Substitutions in an antibody Fv against a DUF4377 domain-containing protein

The target is a DUF4377 domain-containing protein from Bacteroidota: MKLKSLLVTLLFLATFSCQETNLTTVYVANKQADCVGVGPQKCLQVKFENDTEWSLFYDQIEGFTYETGFYYKLQVTKETISNPPADASNIKYTLVEVVKKSTTKIN

The starting Fv is: VH: EVQLVQSGAEVKKPGASVKVSCKASGYTFTHSMMHWVRQAPGQGLEWIGGILPSKGPPIYRRKFQGRVTMTADTSTSTVYMELSSLRSEDTAVYYCARRSVIGLLYWGQGTLVTVSS VL: DVQVTQSPSSLSASVGDRVTITCRSSQSLLSDDGRTDLSWYLHKPGKAPQLLIYEASKRASGVPDRFSGSGSGTDFTLTISSLQPEDFATYYCMQLYGGQFTFGQGTKVEIK

Structure prediction before any mutation:
């Protein structure tokens, strides 16, 4: 019981550790912008780790609820999707943590 | 530093196709649109279209619909613009330009395409 | 599609002159969030175009403060307060509204 329970717990913790090695920092600005991807949409304004300029983000960050007026520092995972539908992104971003949420610029 | 490096000059005959490349570095390639703009001799700047490397399809100016194809290779951070059924009026310098929030901030050096009969 | 028209098509000026170029849009470029989707570019033969002004009036990084933009809605102006030798070029306004980009026909600034 104890050894088998510990082994299952240890394997579970190891899988969480592997997920953390795929983290990417993304900064999100305090407003969206009108943009045109496949069609008219709203884009988050983002700065990826080591980018010097804000860019339009035509995709979604799964698990992230954006609130206008706030700057964010996020930790996200990204996953390349094999054979995505023609109009879908080949990259899926998923929120891991909202590191900071502020009414003033973070970076 | 953001850099866009384009392929070299091309000479083509009418009716042929040309494929110009634009290799990007210094930014997150997959989530910035890449645009193509040209200038024919004695003419102004003309927008051709744009592509988002992570998500299709490209957006083309209507005038070029059916003759232009834009593709991206994320493994090499390279965008391609192919223009088919070339005519003398397609003689131009072709530029790639990265869209940022503020506009077309970073440009390639340009690629001269000459279509001669 | 939104059209933008520049005036004049060309002008001659001397170093030190104040130069004014206008751009008129066929419809308002004011977005719902109060931004104005008009940019100004400088273009010299053999070089890539250079962004000067974005959102009608904001100077891009590294652009000298002798360049300024103004206007809103449909009428826009680029001003060069004191023309320098390196400013002889063709200038373009460009609208970014609605995902179909349109350049003006250009204004060539020539040495007098």
């Amino acid at each position: 019981m104890k050894l088998k329970s510990l082994l299952v717990t240890l394997l579970f913790l190891a899988t969480f550790s592997c997920q953390e090695t795929n983290l990417t920092t993304v900064y999100v600005a305090n407003k969206q912008a009108d943009c045109v991807g496949v069609g008219p949409q709203k884009c988050l304004q983002v700065k990826f780790e080591n980018d010097t300029e804000w860019s339009l983000f035509y995709d979604q960050i799964e698990g992230f609820t954006y609130e206008t007026g706030f700057y964010y520092k996020l930790q996200v995972t990204k996953e390349t999707i094999s054979n995505p539908p023609a109009d879908a992104s080949n990259i899926k971003y998923t929120l891991v943590e909202v590191v900071k949420k502020s009414t003033t610029k973070i970076n | 530093e953001v850099q866009l490096v384009q392929s070299g000059a091309e000479v083509k005959k009418p009716g042929a196709s040309v494929k110009v490349s634009c290799k990007a570095s210094g930014y997150t390639f997959t989530h910035s649109m890449m645009h193509w703009v040209r200038q024919a001799p004695g003419q102004g700047l003309e927008w051709i279209g744009g592509i988002l490397p992570s998500k299709g399809p490209p957006i083309y100016r209507r005038k070029f619909q059916g003759r232009v194809t834009m593709t991206a290779d994320t493994s090499t951070s390279t965008v391609y613009m192919e223009l088919s059924s070339l005519r003398s009026e397609d003689t131009a310098v072709y530029y790639c330009a990265r869209r940022s929030v503020i506009g077309l901030l970073y440009w390639g050096q340009g690629t001269l395409v000459t279509v001669s009969s | 599609d939104v059209q933008v028209t520049q005036s004049p098509s060309s002008l001659s000026a001397s170093v030190g002159d104040r130069v004014t170029i206008t751009c008129r849009s066929s419809q308002s470029l004011l977005s719902d969030d109060g931004r104005t989707d008009l940019s100004w570019y400088l273009h010299k033969p053999g070089k890539a175009p250079q962004l000067l002004i974005y959102e009608a009036s904001k100077r891009a990084s590294g652009v000298p403060d002798r360049f300024s933009g103004s206007g809103s809605g449909t009428d826009f102006t680029l001003t060069i307060s004191s023309l320098q030798p390196e400013d002889f070029a063709t200038y373009y306004c460009m609208q970014l509204y609605g995902g179909q980009f349109t350049f003006g026909q250009g204004t060539k600034v020539e040495i007098k």

The site is mostly loops, including target K31 to P40, E53 to D59 and D87 to N90, with strands contributing residues such as K42, F48 and I91. Numbering runs sequentially along each chain rather than following an antibody scheme. All structures here are computed models, and the effects on binding are predicted from them, not measured.

The first trial combines heavy-chain I59L with light-chain D32I, and in the starting design the pair seems strongly unfavorable to predicted binding. The original isoleucine rests against target V36, and the aspartate just grazes target D34. The variant cannot be placed reliably on the target, so there are no new contacts to explain the loss or assign it to either substitution.

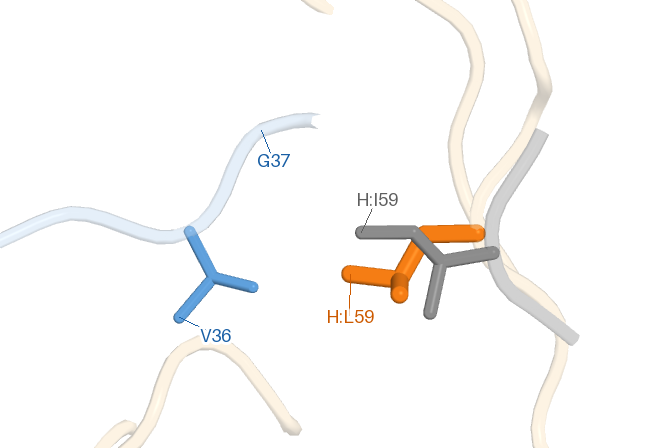
Heavy-chain I59L beside target V36 and G37, with the old side chain gray, the new one orange and the target residues blue. Each close-up shows one of several predicted models, with close polar atoms joined by dashes; some don't hold up in repeat predictions, and the text doesn't count them.

Heavy-chain S32F, compared with the starting design, produces much tighter predicted binding and is carried forward. Serine hardly reaches target S55, whereas phenylalanine packs against it. Heavy-chain H31 also gains a hydrogen bond to target D51, and heavy-chain R98 a salt bridge to target E53, although heavy-chain T28 and T30 give up some contacts. The ring probably fills a gap and helps seat the neighboring residues against this acidic stretch.

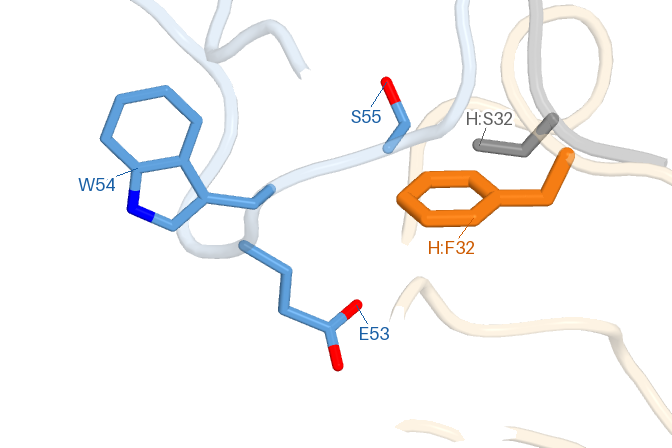
Heavy-chain S32F with target E53, W54 and S55.

For heavy-chain P53I, the predicted outcome against the best design so far is a loss. Neither residue touches the target consistently, but heavy-chain M33 comes away from target Y58 and heavy-chain R99 from target L56. Proline restricts the backbone, so it may help indirectly by holding CDR-H2 in shape.

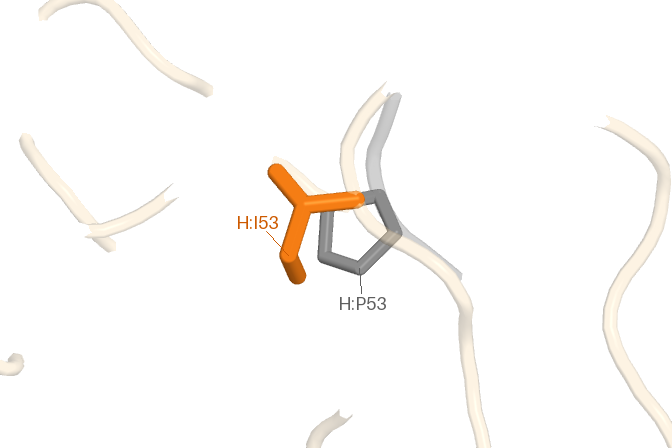
Heavy-chain P53I, with no target residue near enough to draw.

Under light-chain D37N, modelled binding is better, and the substitution is kept. The aspartate puts a negative charge next to target D34. Asparagine is nearly the same size but neutral, and it hydrogen-bonds to that residue, while light-chain S31 gains hydrogen bonds to target D34 and K42. The likely benefit is exchanging repulsion for a polar contact.

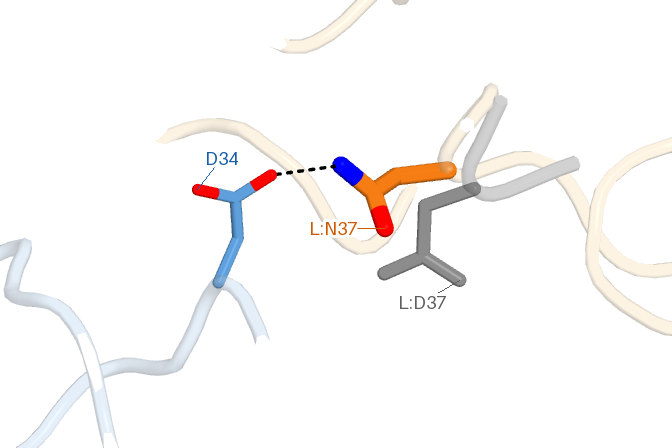
Light-chain D37N beside target D34.

Heavy-chain M33V, placed in the best design so far, seems unfavorable to predicted binding. Both side chains lie against target Y58, so the contacts offer no clear explanation. A long, flexible methionine may simply fit the ring better than a short, branched valine.

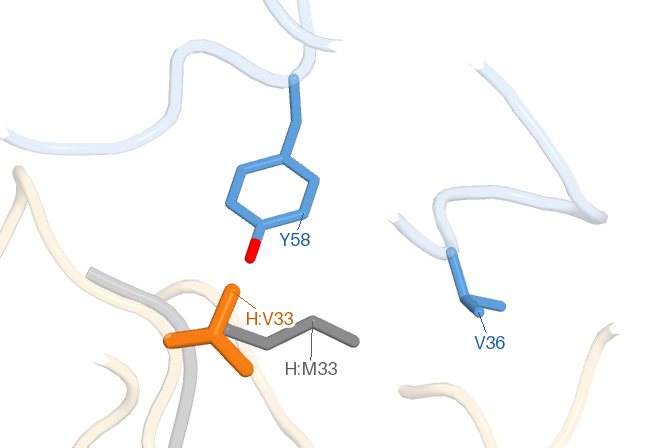
Heavy-chain M33V with target V36 and Y58.

Heavy-chain S54H and K55R together produce looser predicted binding than the best design so far. The hydrogen bonds to the backbone of target N90 and Y58 survive, and both new residues engage target D59, histidine through a hydrogen bond and arginine through a salt bridge. Elsewhere, heavy-chain T28 loses its bond to target D51 and light-chain S31 its bond to target K42. Attractive local contacts need not improve the whole interface.

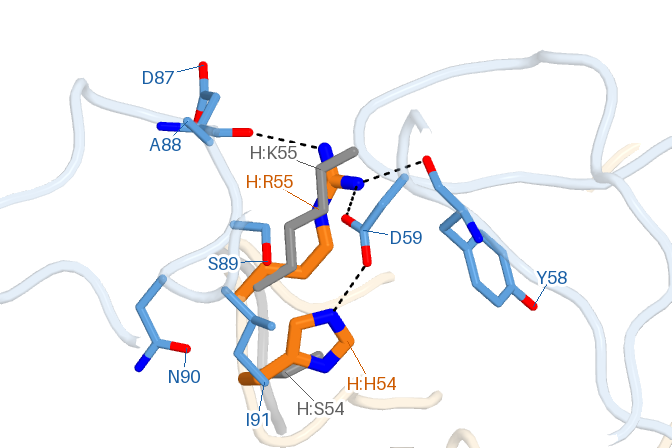
Heavy-chain S54H and K55R with target Y58, D59 and D87 through I91.

For heavy-chain K55R with V101Y, the computed outcome is a large loss against the best design so far. Arginine again pairs with target D59. The valine nestles among target Q45, W54, S55 and L56, of which tyrosine retains only W54. That suggests a spot too confined for a large ring, though the trial does not isolate V101Y.

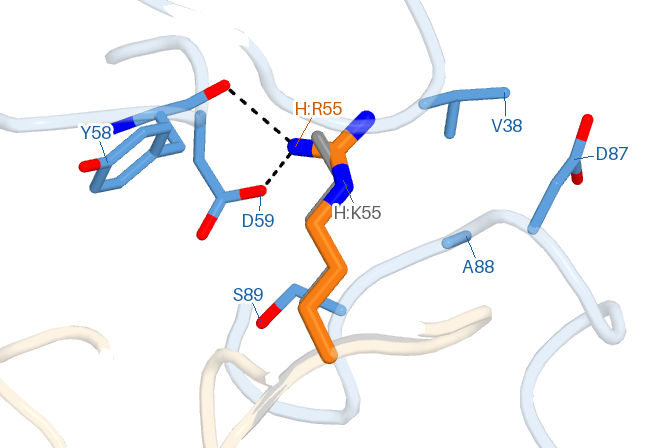
Heavy-chain K55R with target V38, Y58, D59 and D87 through S89.

With heavy-chain R98T, predicted binding is far worse. Arginine forms a salt bridge with target E53, while the short, neutral threonine makes no lasting contact. Heavy-chain packing on target V36, L56 and D87 also recedes, so the arginine probably helps position the binder as well as complementing the charge.

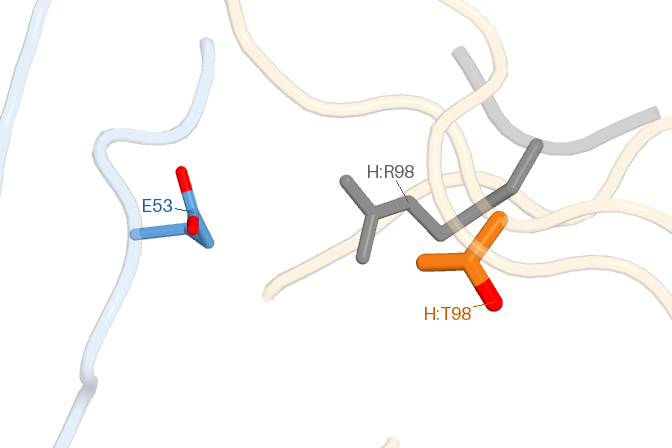
Heavy-chain R98T beside target E53.

Heavy-chain P57K and R99E, introduced into the best design so far, appear favorable to modelled binding, and both are carried forward. Lysine lies against target D87 as proline does. Glutamate preserves the arginine's contact with target L56 and adds packing and a hydrogen bond with target Y58. Heavy-chain H31 now bonds to target K78, and heavy-chain H35 meets target V36. Giving the tyrosine a hydrogen-bond acceptor is a plausible benefit, but neither substitution can be credited alone.

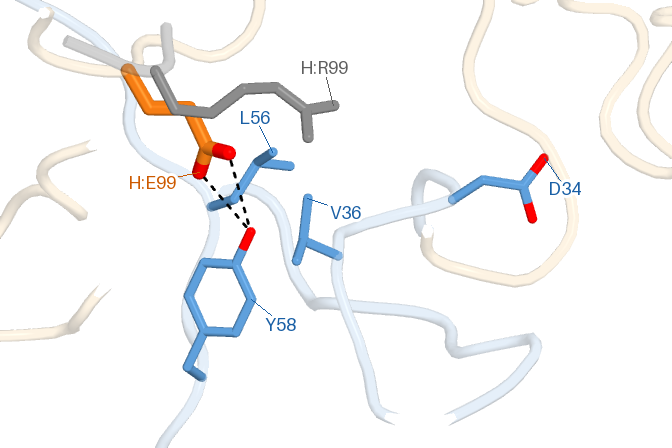
Heavy-chain R99E with target D34, V36, L56 and Y58.

Heavy-chain H35A gives predicted binding about equivalent to the best design so far and is not kept. Alanine loses the histidine's contact with target V36, while heavy-chain L52 picks up target Y58. Other binder residues also surround target V36, which may make this contact dispensable.

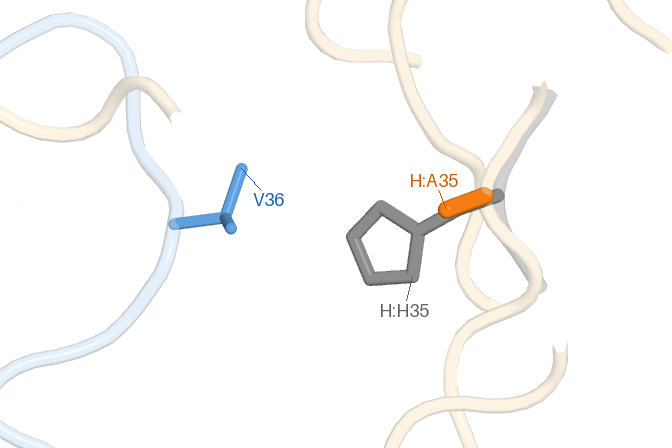
Heavy-chain H35A beside target V36.

The predicted outcome for light-chain G99N is a wash, so glycine stays. Asparagine keeps the backbone hydrogen bond to target G37, adds one to the backbone of target G39 and packs along that loop. However, heavy-chain W47 and I59 lose touch with target V36, possibly cancelling the gains.

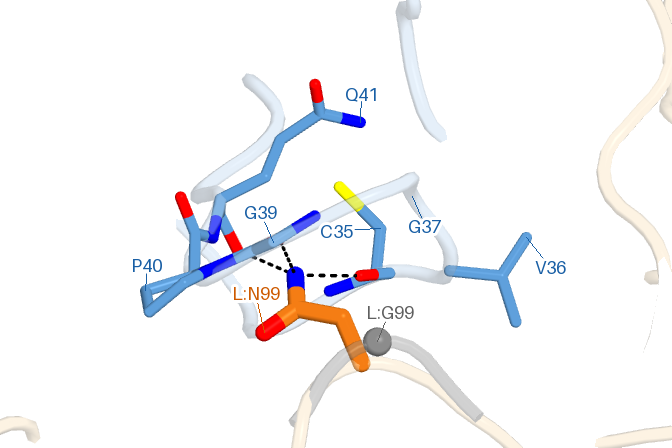
Light-chain G99N with target C35, V36, G37, G39, P40 and Q41.

Under heavy-chain S100N, computed binding is essentially unaffected, and serine is retained. Serine only brushes target W54 and L56. Asparagine hydrogen-bonds to target E53, and heavy-chain V101 gains a backbone bond to target W54. Since target E53 already pairs with heavy-chain R98, another partner may add little.

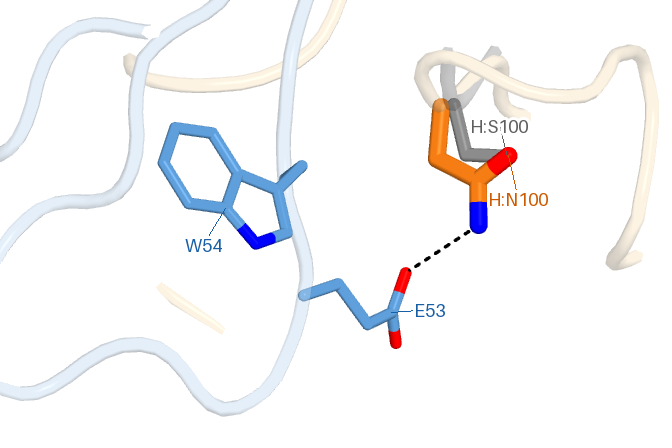
Heavy-chain S100N with target E53 and W54.

Light-chain N37W, placed in the best design so far, looks unfavorable to predicted binding. Tryptophan leans on target A33 and gives up the asparagine's hydrogen bond and packing with target D34. Heavy-chain H35 and W47 also leave target V36. Together with the aspartate result, this suggests that the position suits a small, neutral hydrogen-bond donor.

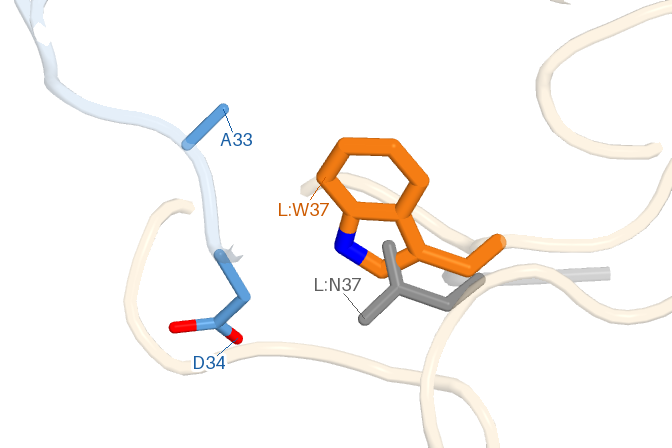
Light-chain N37W with target A33 and D34.

Heavy-chain S54N plus light-chain S31K produces modelled binding on a par with the best design so far, and neither is kept. Asparagine preserves the serine's backbone bond to target N90 and its contact with target I91. Lysine loses the hydrogen bonds to target D34 and K42, so those bonds are either dispensable or offset by the other substitution.

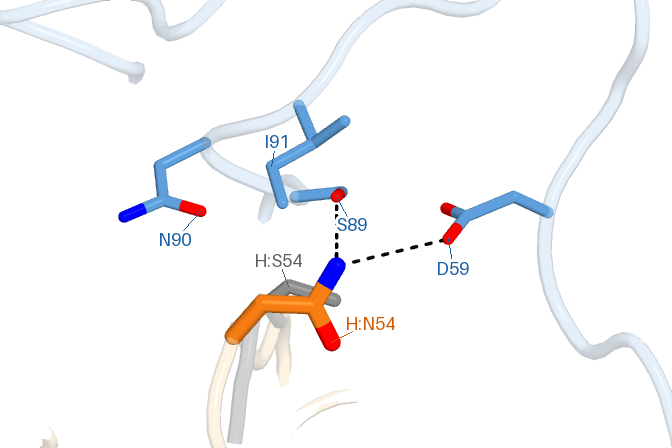
Heavy-chain S54N with target D59, S89, N90 and I91.

For heavy-chain S54H alone, the predicted result is a wash, leaving serine in place. Histidine drops the bond to target S89 but keeps the backbone bond to target N90 and packing on target I91. This points toward heavy-chain K55R as the liability in their earlier pairing, although the surrounding design has since changed.

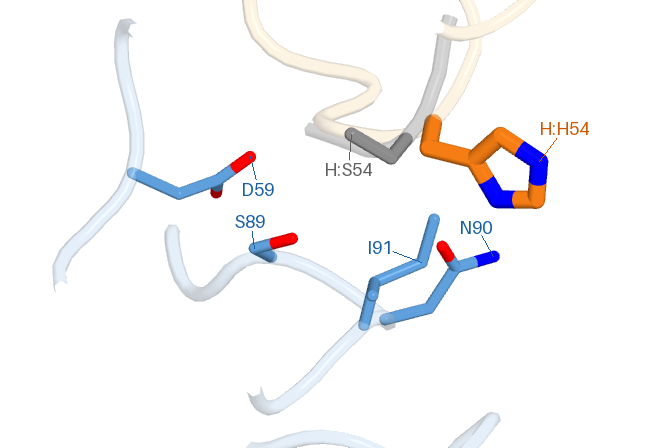
Heavy-chain S54H with target D59, S89, N90 and I91.

With heavy-chain S100M and light-chain G99L, predicted binding is much worse. Methionine puts a nonpolar side chain against the charged target E53. Leucine touches target G39 but lacks the backbone bond to target G37 that both glycine and asparagine make. Light-chain D33 also loses its salt bridge to target K42. Either substitution, or both, could be responsible.

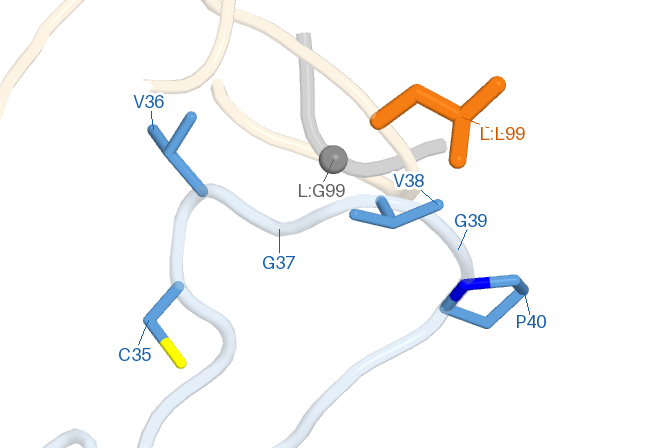
Light-chain G99L with target C35 through P40.

Light-chain G98F seems inconsequential for predicted binding in the best design so far and is not adopted. Glycine skims target G37 through P40, while phenylalanine rests on target P40. That contact apparently adds little.

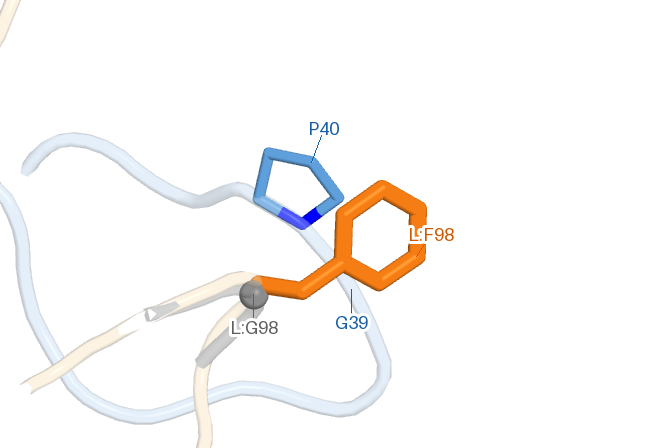
Light-chain G98F with target G39 and P40.

The best design overall carries heavy-chain S32F, P57K and R99E and light-chain D37N. Its interface is modelled with confidence, and it is predicted to bind far better than the start. Its sequence is: VH: EVQLVQSGAEVKKPGASVKVSCKASGYTFTHFMMHWVRQAPGQGLEWIGGILPSKGKPIYRRKFQGRVTMTADTSTSTVYMELSSLRSEDTAVYYCARESVIGLLYWGQGTLVTVSS VL: DVQVTQSPSSLSASVGDRVTITCRSSQSLLSDDGRTNLSWYLHKPGKAPQLLIYEASKRASGVPDRFSGSGSGTDFTLTISSLQPEDFATYYCMQLYGGQFTFGQGTKVEIK

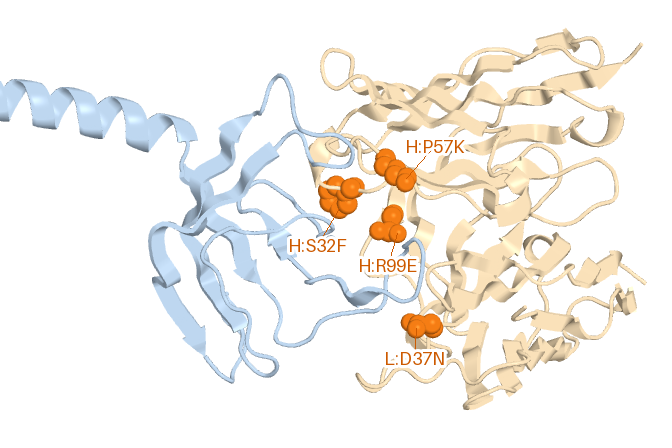
The final complex, with the target pale blue, the binder pale orange and the side chains that differ from the start as orange spheres.

Along target D51 to Y58, the predictions favor an aromatic ring at heavy-chain 32 against target S55 and arginine at heavy-chain 98 for target E53. They prefer methionine to valine at heavy-chain 33, and probably a compact hydrophobic residue at heavy-chain 101. Heavy-chain E99, bonding to target Y58, is favored as a pair with heavy-chain K57. At the target's D34 to P40 loop, they favor a small neutral amide at light-chain 37 and, less certainly, a residue at light-chain 99 that preserves the backbone bond to target G37.

The same predictions argue against a negative charge or a bulky ring at light-chain 37, and against replacing heavy-chain P53. Heavy-chain K55R and V101Y, the hydrophobic replacements at heavy-chain 100 and light-chain 99, and heavy-chain I59L with light-chain D32I are also best avoided, though that evidence comes only from paired substitutions. Heavy-chain 35 and 54 and light-chain 98 tolerate the single substitutions tried, with no predicted gain.